# Substitutions in a minibinder against a Vibrio outer membrane protein

The target is an outer membrane protein beta-barrel domain-containing protein from Vibrio.

Target sequence: MLKKTSLFGTLLLATLLPTTASANNFNYNFFEVRTALSPESMGAEFNTYFTENSHLIARIDSRFEGDWDAAGGIGFNGPVNPFADIYGQMLIHSVRGSDDEGNKNDVMMELNIGTRVWLTNQIEGHLRVGRNEDHSIFIGGLRFHSTQQMTISAEARNAGLWGPQISMGVRFQF

Starting binder sequence: DKKKLKKKMKKKFKKKWKKLFKEIEAALGGDSPALKKILKRILKNIDDFFDAIDDDDDDIFDLLEAMDGV

The predicted pose of the binder on its target:
Amino acid sequence: MLKKTSLFGTLLLATLLPTTASANNFNYNFFEVRTALSPESMGAEFNTYFTENSHLIARIDSRFEGDWDAAGGIGFNGPVNPFADIYGQMLIHSVRGSDDEGNKNDVMMELNIGTRVWLTNQIEGHLRVGRNEDHSIFIGGLRFHSTQQMTISAEARNAGLWGPQISMGVRFQF
Amino acid sequence: DKKKLKKKMKKKFKKKWKKLFKEIEAALGGDSPALKKILKRILKNIDDFFDAIDDDDDDIFDLLEAMDGV
């Protein structure tokens, strides 16, 4: 495993190292707005703790042309070492798309696993993999913690609906 | 009703997570002690989540009902 390393492989391996349990390394109380390209979209997301190791999730994303994705769910989070958390999320999606014959609504279930890792005292690495119904999810990127409350991120994002996108986001942690 | 929904969804959540980790292990070429440890932690967190739900957490029961329909 350690003979073949890259930035993403290093992030994954760091989350798998055993250590003494501690408090979460990251905050799961937040509101985020994001914008993405190819195709253009905007989104917002709200996460709030339910317990120390679980959180509730609400998301909305829109392509502006009648295509949208609204989702809600439950996540489970915890530290795996002093610099990394792992989480898993289950979400139900209500997705609206347009086609030649009019609008269509679909209900989909998402299941994902992700990790958040401190690369420096202000830079977080983030990786998420999973499935949205029959489609694979992959999100990876960096988050800069400008303050304890405000972060800025850049991600490569394929959430299993509109194909791969490049996104940027601002997250307010509370 | 709420007690029955909690029990049903707890089982459903655990089953889905076990299935996902089984698929991940297959994709990686076999058993992984690290993934097994992560799965155990997730399953415990699921137990703790459902134990923490109060009968007047109506928004959570609404979410569980929506997820039950999928």
């Amino acid at each position: 495993m350690l003979k073949k390393t890259s930035l993403f492989g290093t992030l994954l391996l760091a989350t798998l190292l055993p250590t003494t349990a501690s408090a979460n390394n990251f905050n799961y109380n937040f509101f985020e707005v994001r914008t993405a390209l190819s195709p253009e979209s905007m989104g917002a997301e709200f996460n709030t703790y339910f317990t120390e190791n679980s959180h509730l999730i609400a998301r909305i994303d829109s392509r502006f042309e009648g295509d949208w994705d609204a989702a809600g769910g439950i996540g489970f989070n915890g530290p795996v070492n002093p610099f990394a958390d792992i989480y898993g999320q289950m979400l139900i999606h209500s997705v609206r798309g347009s086609d030649d014959e009019g609008n269509k609504n679909d209900v989909m279930m998402e299941l994902n696993i992700g990790t958040r890792v401190w690369l420096t005292n202000q830079i977080e690495g983030h990786l998420r993999v999973g499935r949205n119904e029959d489609h694979s999810i992959f999100i990876g990127g960096l988050r800069f913690h400008s303050t304890q409350q405000m972060t800025i991120s850049a991600e490569a994002r394929n959430a299993g609906l509109w194909g791969p996108q490049i996104s940027m986001g601002v997250r307010f942690q509370f | 009703d709420k007690k029955k929904l909690k029990k049903k969804m707890k089982k459903k959540f655990k089953k889905k997570w076990k299935k996902l980790f089984k698929e991940i292990e297959a994709a990686l070429g076999g058993d992984s002690p690290a993934l097994k440890k992560i799965l155990k932690r997730i399953l415990k967190n699921i137990d703790d989540f459902f134990d923490a739900i109060d009968d007047d957490d109506d928004d959570i029961f609404d979410l569980l009902e929506a997820m039950d329909g999928v």

All structures and outcomes here are computational predictions, and none has been confirmed by experiment.

## N45R

The first mutant replaces binder N45, which lies in helix 2 against target F76, with arginine. It scores below the starting design and is set aside. R45 still meets F76, but binder I60 loses contact with target L56. A longer, charged side chain may fit less well beside the aromatic ring.

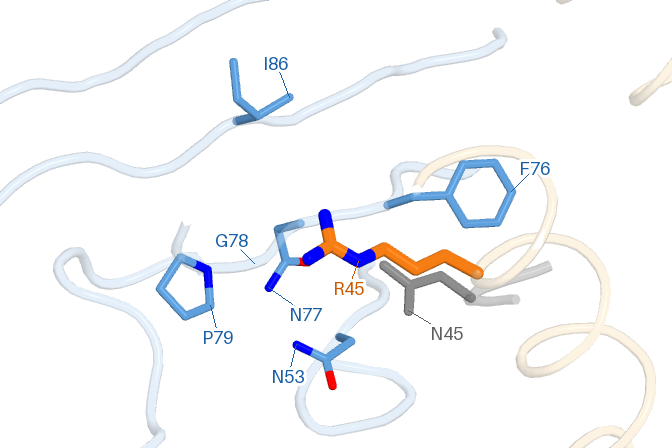
N45R near target N53, F76 and N77, with the old side chain in gray, the new one in orange and target residues in blue. Only one of the repeated predictions is pictured each time, with dashes for its possible hydrogen bonds; the text follows the consensus of the predictions, so the two can differ.

## F21Y

Binder F21, in helix 1, rests on target I113, and F21Y adds a hydroxyl to its ring. The result is a predicted loss, so F21 stays. Y21 has no consistent target contact, although binder W17 and L20 now reach I113. The polar hydroxyl probably suits this aliphatic surface poorly.

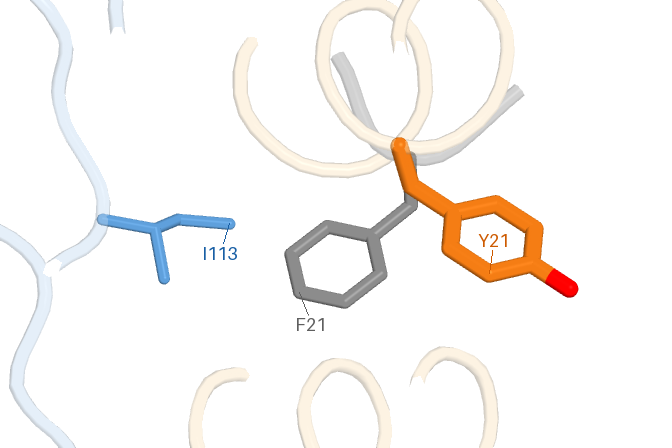
F21Y beside target I113.

## A34P

A34P puts proline in binder helix 2, where alanine touches target L16. The mutant scores about level with the starting design and is not adopted. P34 also touches L16, suggesting that either small nonpolar residue serves here.

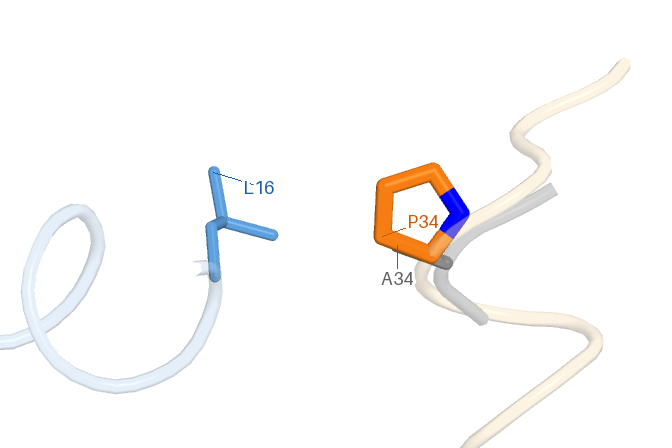
A34P beside target L16.

## F49I

Isoleucine replaces binder F49, a helix 2 residue that contacts target F50, S54, I74 and F76. This substitution is predicted to destabilize the complex greatly and is discarded. The binder can no longer be placed with confidence. A broad ring likely bridges these strand residues in a way that a smaller side chain cannot, even a hydrophobic one.

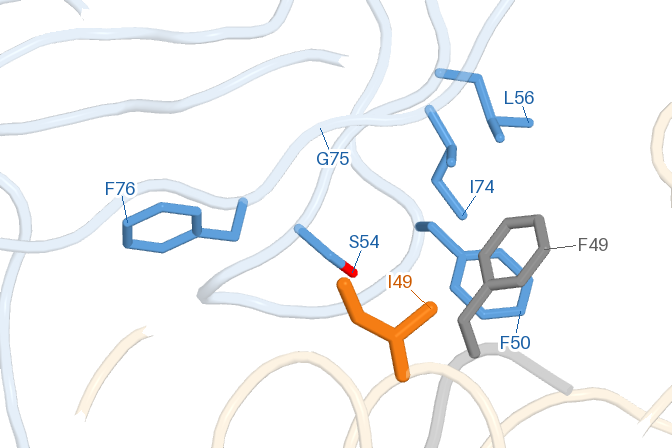
F49I among target F50, S54, I74 and F76.

## L64M

In binder helix 3, L64 only grazes target I74, and L64M exchanges it for flexible, unbranched methionine. The mutant is far inferior by the score, and leucine is retained. No reliable bound arrangement emerges. The marginal contact does not explain so large an effect, though leucine may support the binder's own fold.

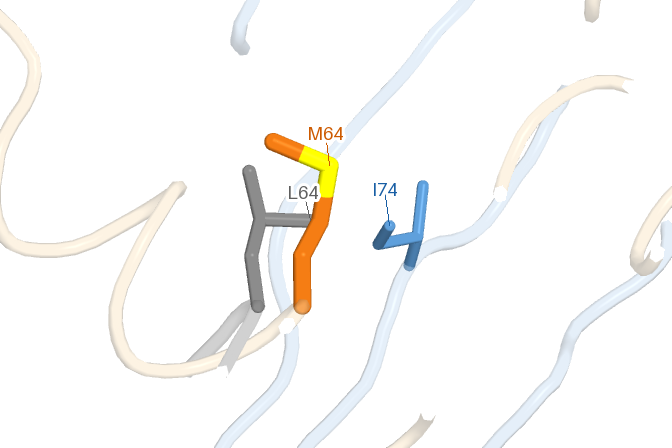
L64M near target I74.

## K16L

K16L removes a charge from binder helix 1, where lysine lies against target M90. It scores below the starting design and is dropped. The leucine keeps the M90 contact, so the contacts offer no clear cause. Lysine may be useful because its hydrocarbon stem can touch the target while its charged tip stays in solvent.

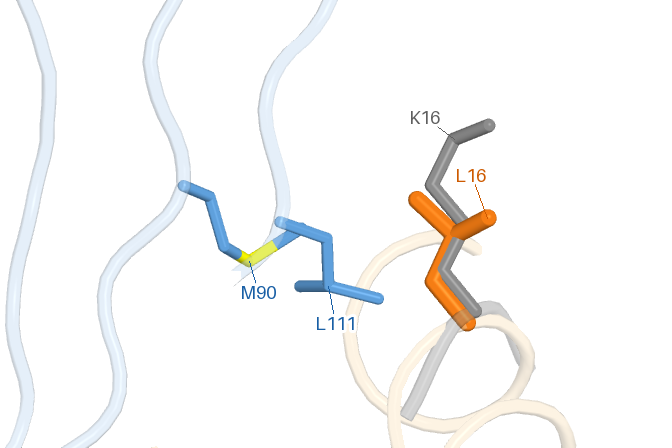
K16L near target M90 and L111.

## I60N

Binder I60, in helix 3, sits against target F50 and L56, and this mutant has asparagine there. A large predicted loss follows, leaving the starting design in place. The binder's position becomes uncertain, plausibly because burying an amide between nonpolar side chains costs hydrogen bonds to water.

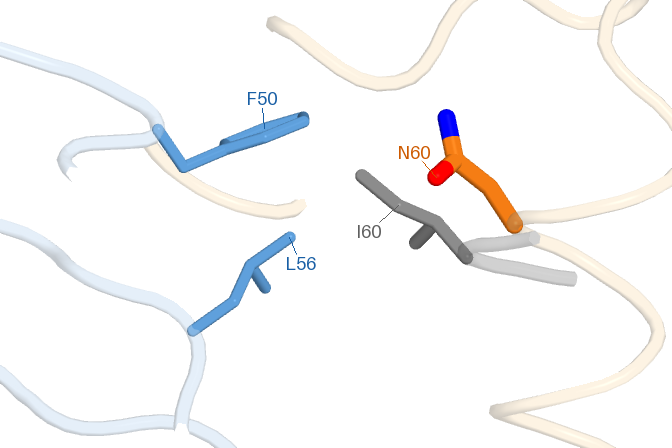
I60N beside target F50 and L56.

## F13S

Serine takes the place of binder F13, whose ring extends from helix 1 to target I74, F76 and M90. The mutant scores far below the starting design and is rejected. It yields no dependable model of the complex. The site probably needs a fully nonpolar side chain of about phenylalanine's size, whereas serine is small and polar.

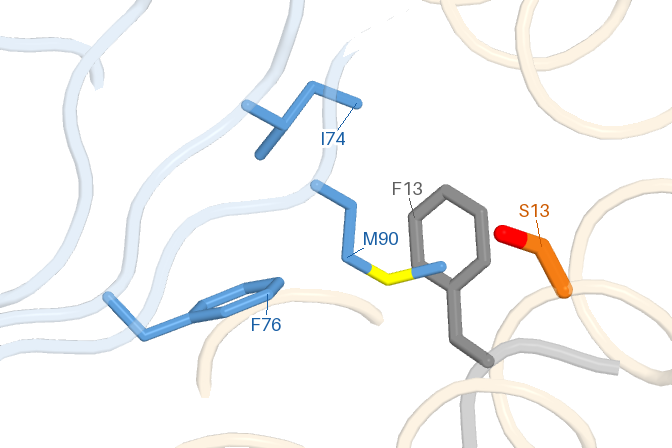
F13S overlaid on the earlier design's pose, with target I74, F76 and M90.

## I53K

I53K introduces lysine in a binder loop, where isoleucine touches target F50. The substitution is predicted to destabilize the complex severely and is not kept. How this mutant would sit on the target is unresolved. A flexible, charged side chain presumably covers F50 less well than compact isoleucine.

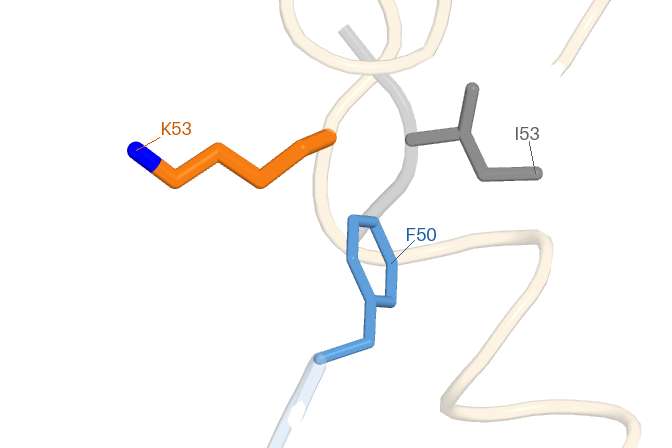
I53K superimposed on the earlier design's pose, beside target F50.

## M67F

Binder M67, in helix 3, contacts target M90, I92 and M109, and M67F makes it aromatic. This is a large predicted gain, and the mutant becomes the best design so far.

F67 keeps those partners and adds target G73 and L91. Elsewhere, binder K16 reaches target M109 and binder W17 reaches target I113, while binder A52 leaves target F50. Because glycine has no side chain, G73 likely leaves a hollow in the sheet surface that a flat ring can fill.

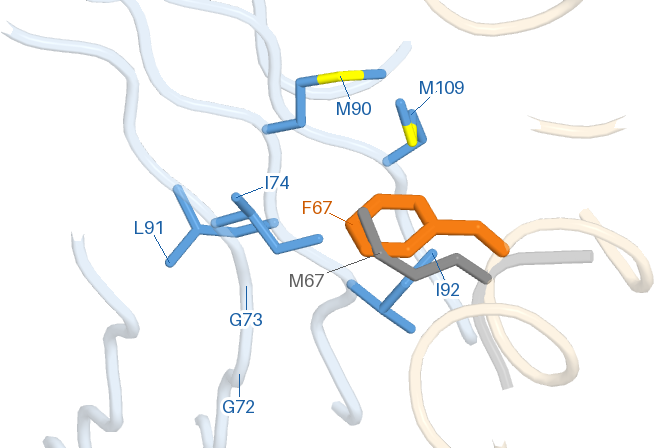
M67F among target G73, M90, L91, I92 and M109.

## F13Y

In the M67F design, binder F13 touches target I74 and M90, and F13Y adds a hydroxyl to it. By the score, the mutant is far inferior to the best design so far, so F13 remains. No confident placement is found. Since both serine and tyrosine fare badly, a ring alone seems insufficient, and the site may lack room or a hydrogen-bond partner for the hydroxyl.

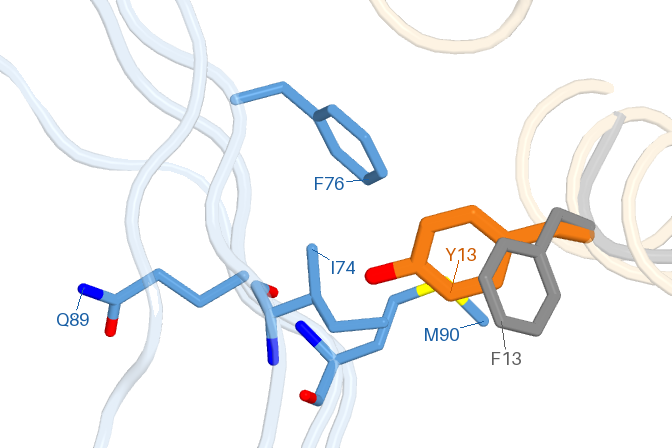
F13Y overlaid on the earlier design's pose, with target I74, F76 and M90.

## N45Q

Also made in the M67F design, N45Q lengthens the binder side chain next to target F76 by one methylene. The outcome is a predicted loss, and asparagine is kept. Q45 retains F76 and forms a hydrogen bond to the backbone of target N77, but binder L63 loses target I74. As with arginine, a longer residue here coincides with a lost helix 3 contact, which may reflect a shift in how the binder sits.

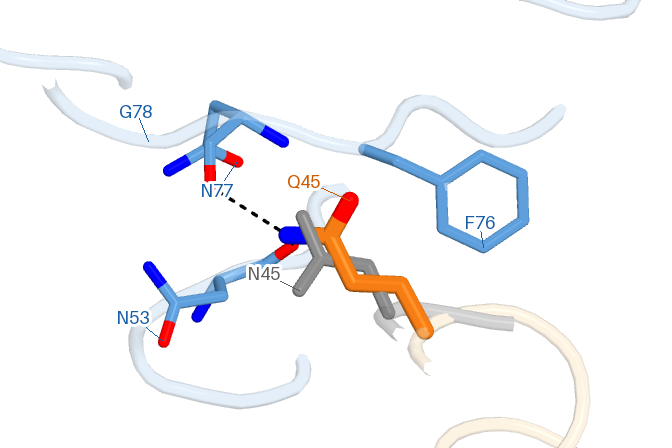
N45Q near target N53, F76 and N77.

## R41I

In helix 2 of the M67F design, binder R41 hydrogen-bonds to the backbone of target P79 and touches target V80. Replacing it with isoleucine is predicted to stabilize the complex, and R41I joins M67F in the best design so far.

I41 gives up both contacts and lies against target I86. Binder N45 also gains target N53, and binder F67 gains target I74. Nonpolar packing at I86 may be worth more than a hydrogen bond that requires a flexible arginine to be held still.

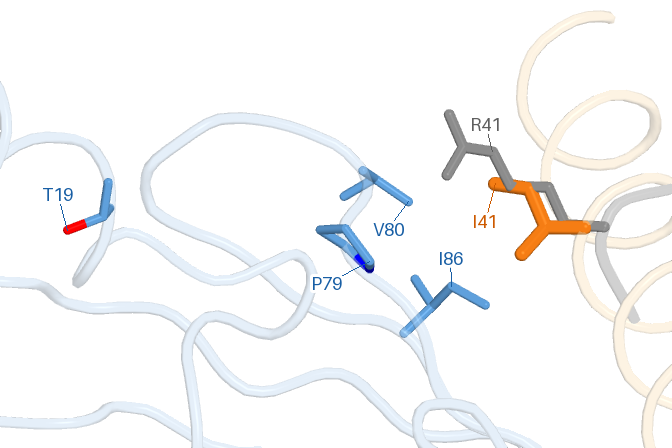
R41I near target P79, V80 and I86.

## W17F

With M67F and R41I in place, binder W17 in helix 1 lies over target G88, Q89, L111 and N112. W17F reduces it to a single ring. The mutant scores above the best design so far and takes its place.

F17 loses N112, keeps the other partners and adds target F76, M90 and I113. Binder K16, L20 and I42 gain target L111, N112 and I86, respectively. The smaller ring probably settles more closely over G88, letting its neighbors approach the sheet.

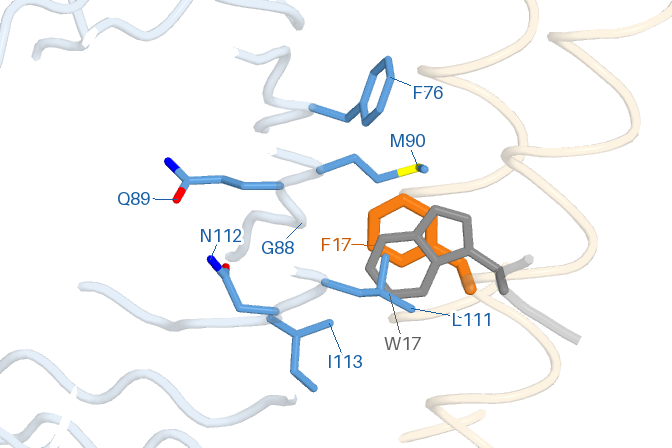
W17F among target F76, G88, Q89, M90, L111 and I113.

## F49N

In the design carrying W17F, R41I and M67F, binder F49 still spans target F50, S54, I74 and F76. Substituting asparagine gives a large predicted loss and is not carried forward. The bound arrangement is again uncertain. Together with F49I, this suggests that smaller side chains, polar or not, cannot replace the ring's broad coverage.

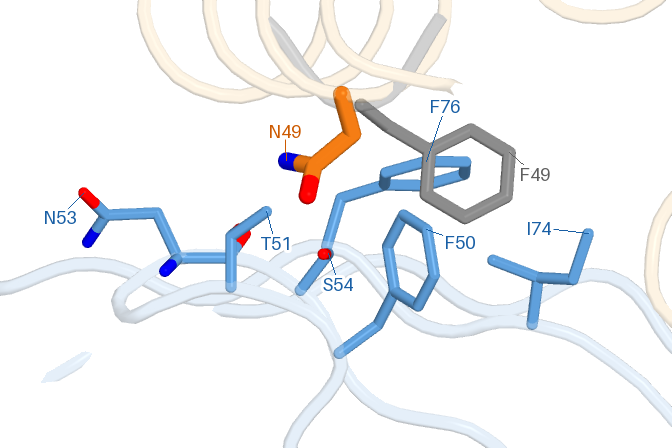
F49N superimposed on the earlier design's pose, with target F50, S54, I74 and F76.

## The design with W17F, R41I and M67F

The best design overall combines W17F, R41I and M67F. It scores far above the starting design, and its interface is predicted with confidence.

Final binder sequence: DKKKLKKKMKKKFKKKFKKLFKEIEAALGGDSPALKKILKIILKNIDDFFDAIDDDDDDIFDLLEAFDGV

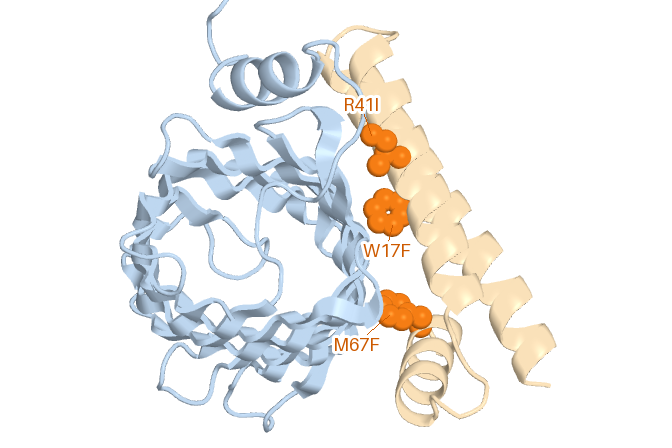
The final complex, with the target in pale blue, the binder in pale orange and the side chains changed by W17F, R41I and M67F as orange spheres.

## What the predictions favor

The predictions favor a binder that covers the target's largely hydrophobic strands with well-fitted nonpolar side chains. Phenylalanines at binder positions 13, 17, 49 and 67 carry the center of the interface. F13 and F49 share target I74 and F76, while F17 and F67 lie over target G88 and G73, where flat rings appear to find room. Around them, isoleucine is favored at binder position 41, against target I86, and at positions 53 and 60, against target F50.

The changes to avoid in the binder are polar or charged replacements at 13, 49, 53 and 60, a ring hydroxyl at 13 or 21, and loss of the ring at 49. Size and hydrophobicity alone are unreliable guides: phenylalanine is preferred to tryptophan at 17, lysine to leucine at 16, and leucine to methionine at 64. At 45, the predictions favor short, polar asparagine over glutamine or arginine, and in the final model it forms a hydrogen bond to the backbone of target N77.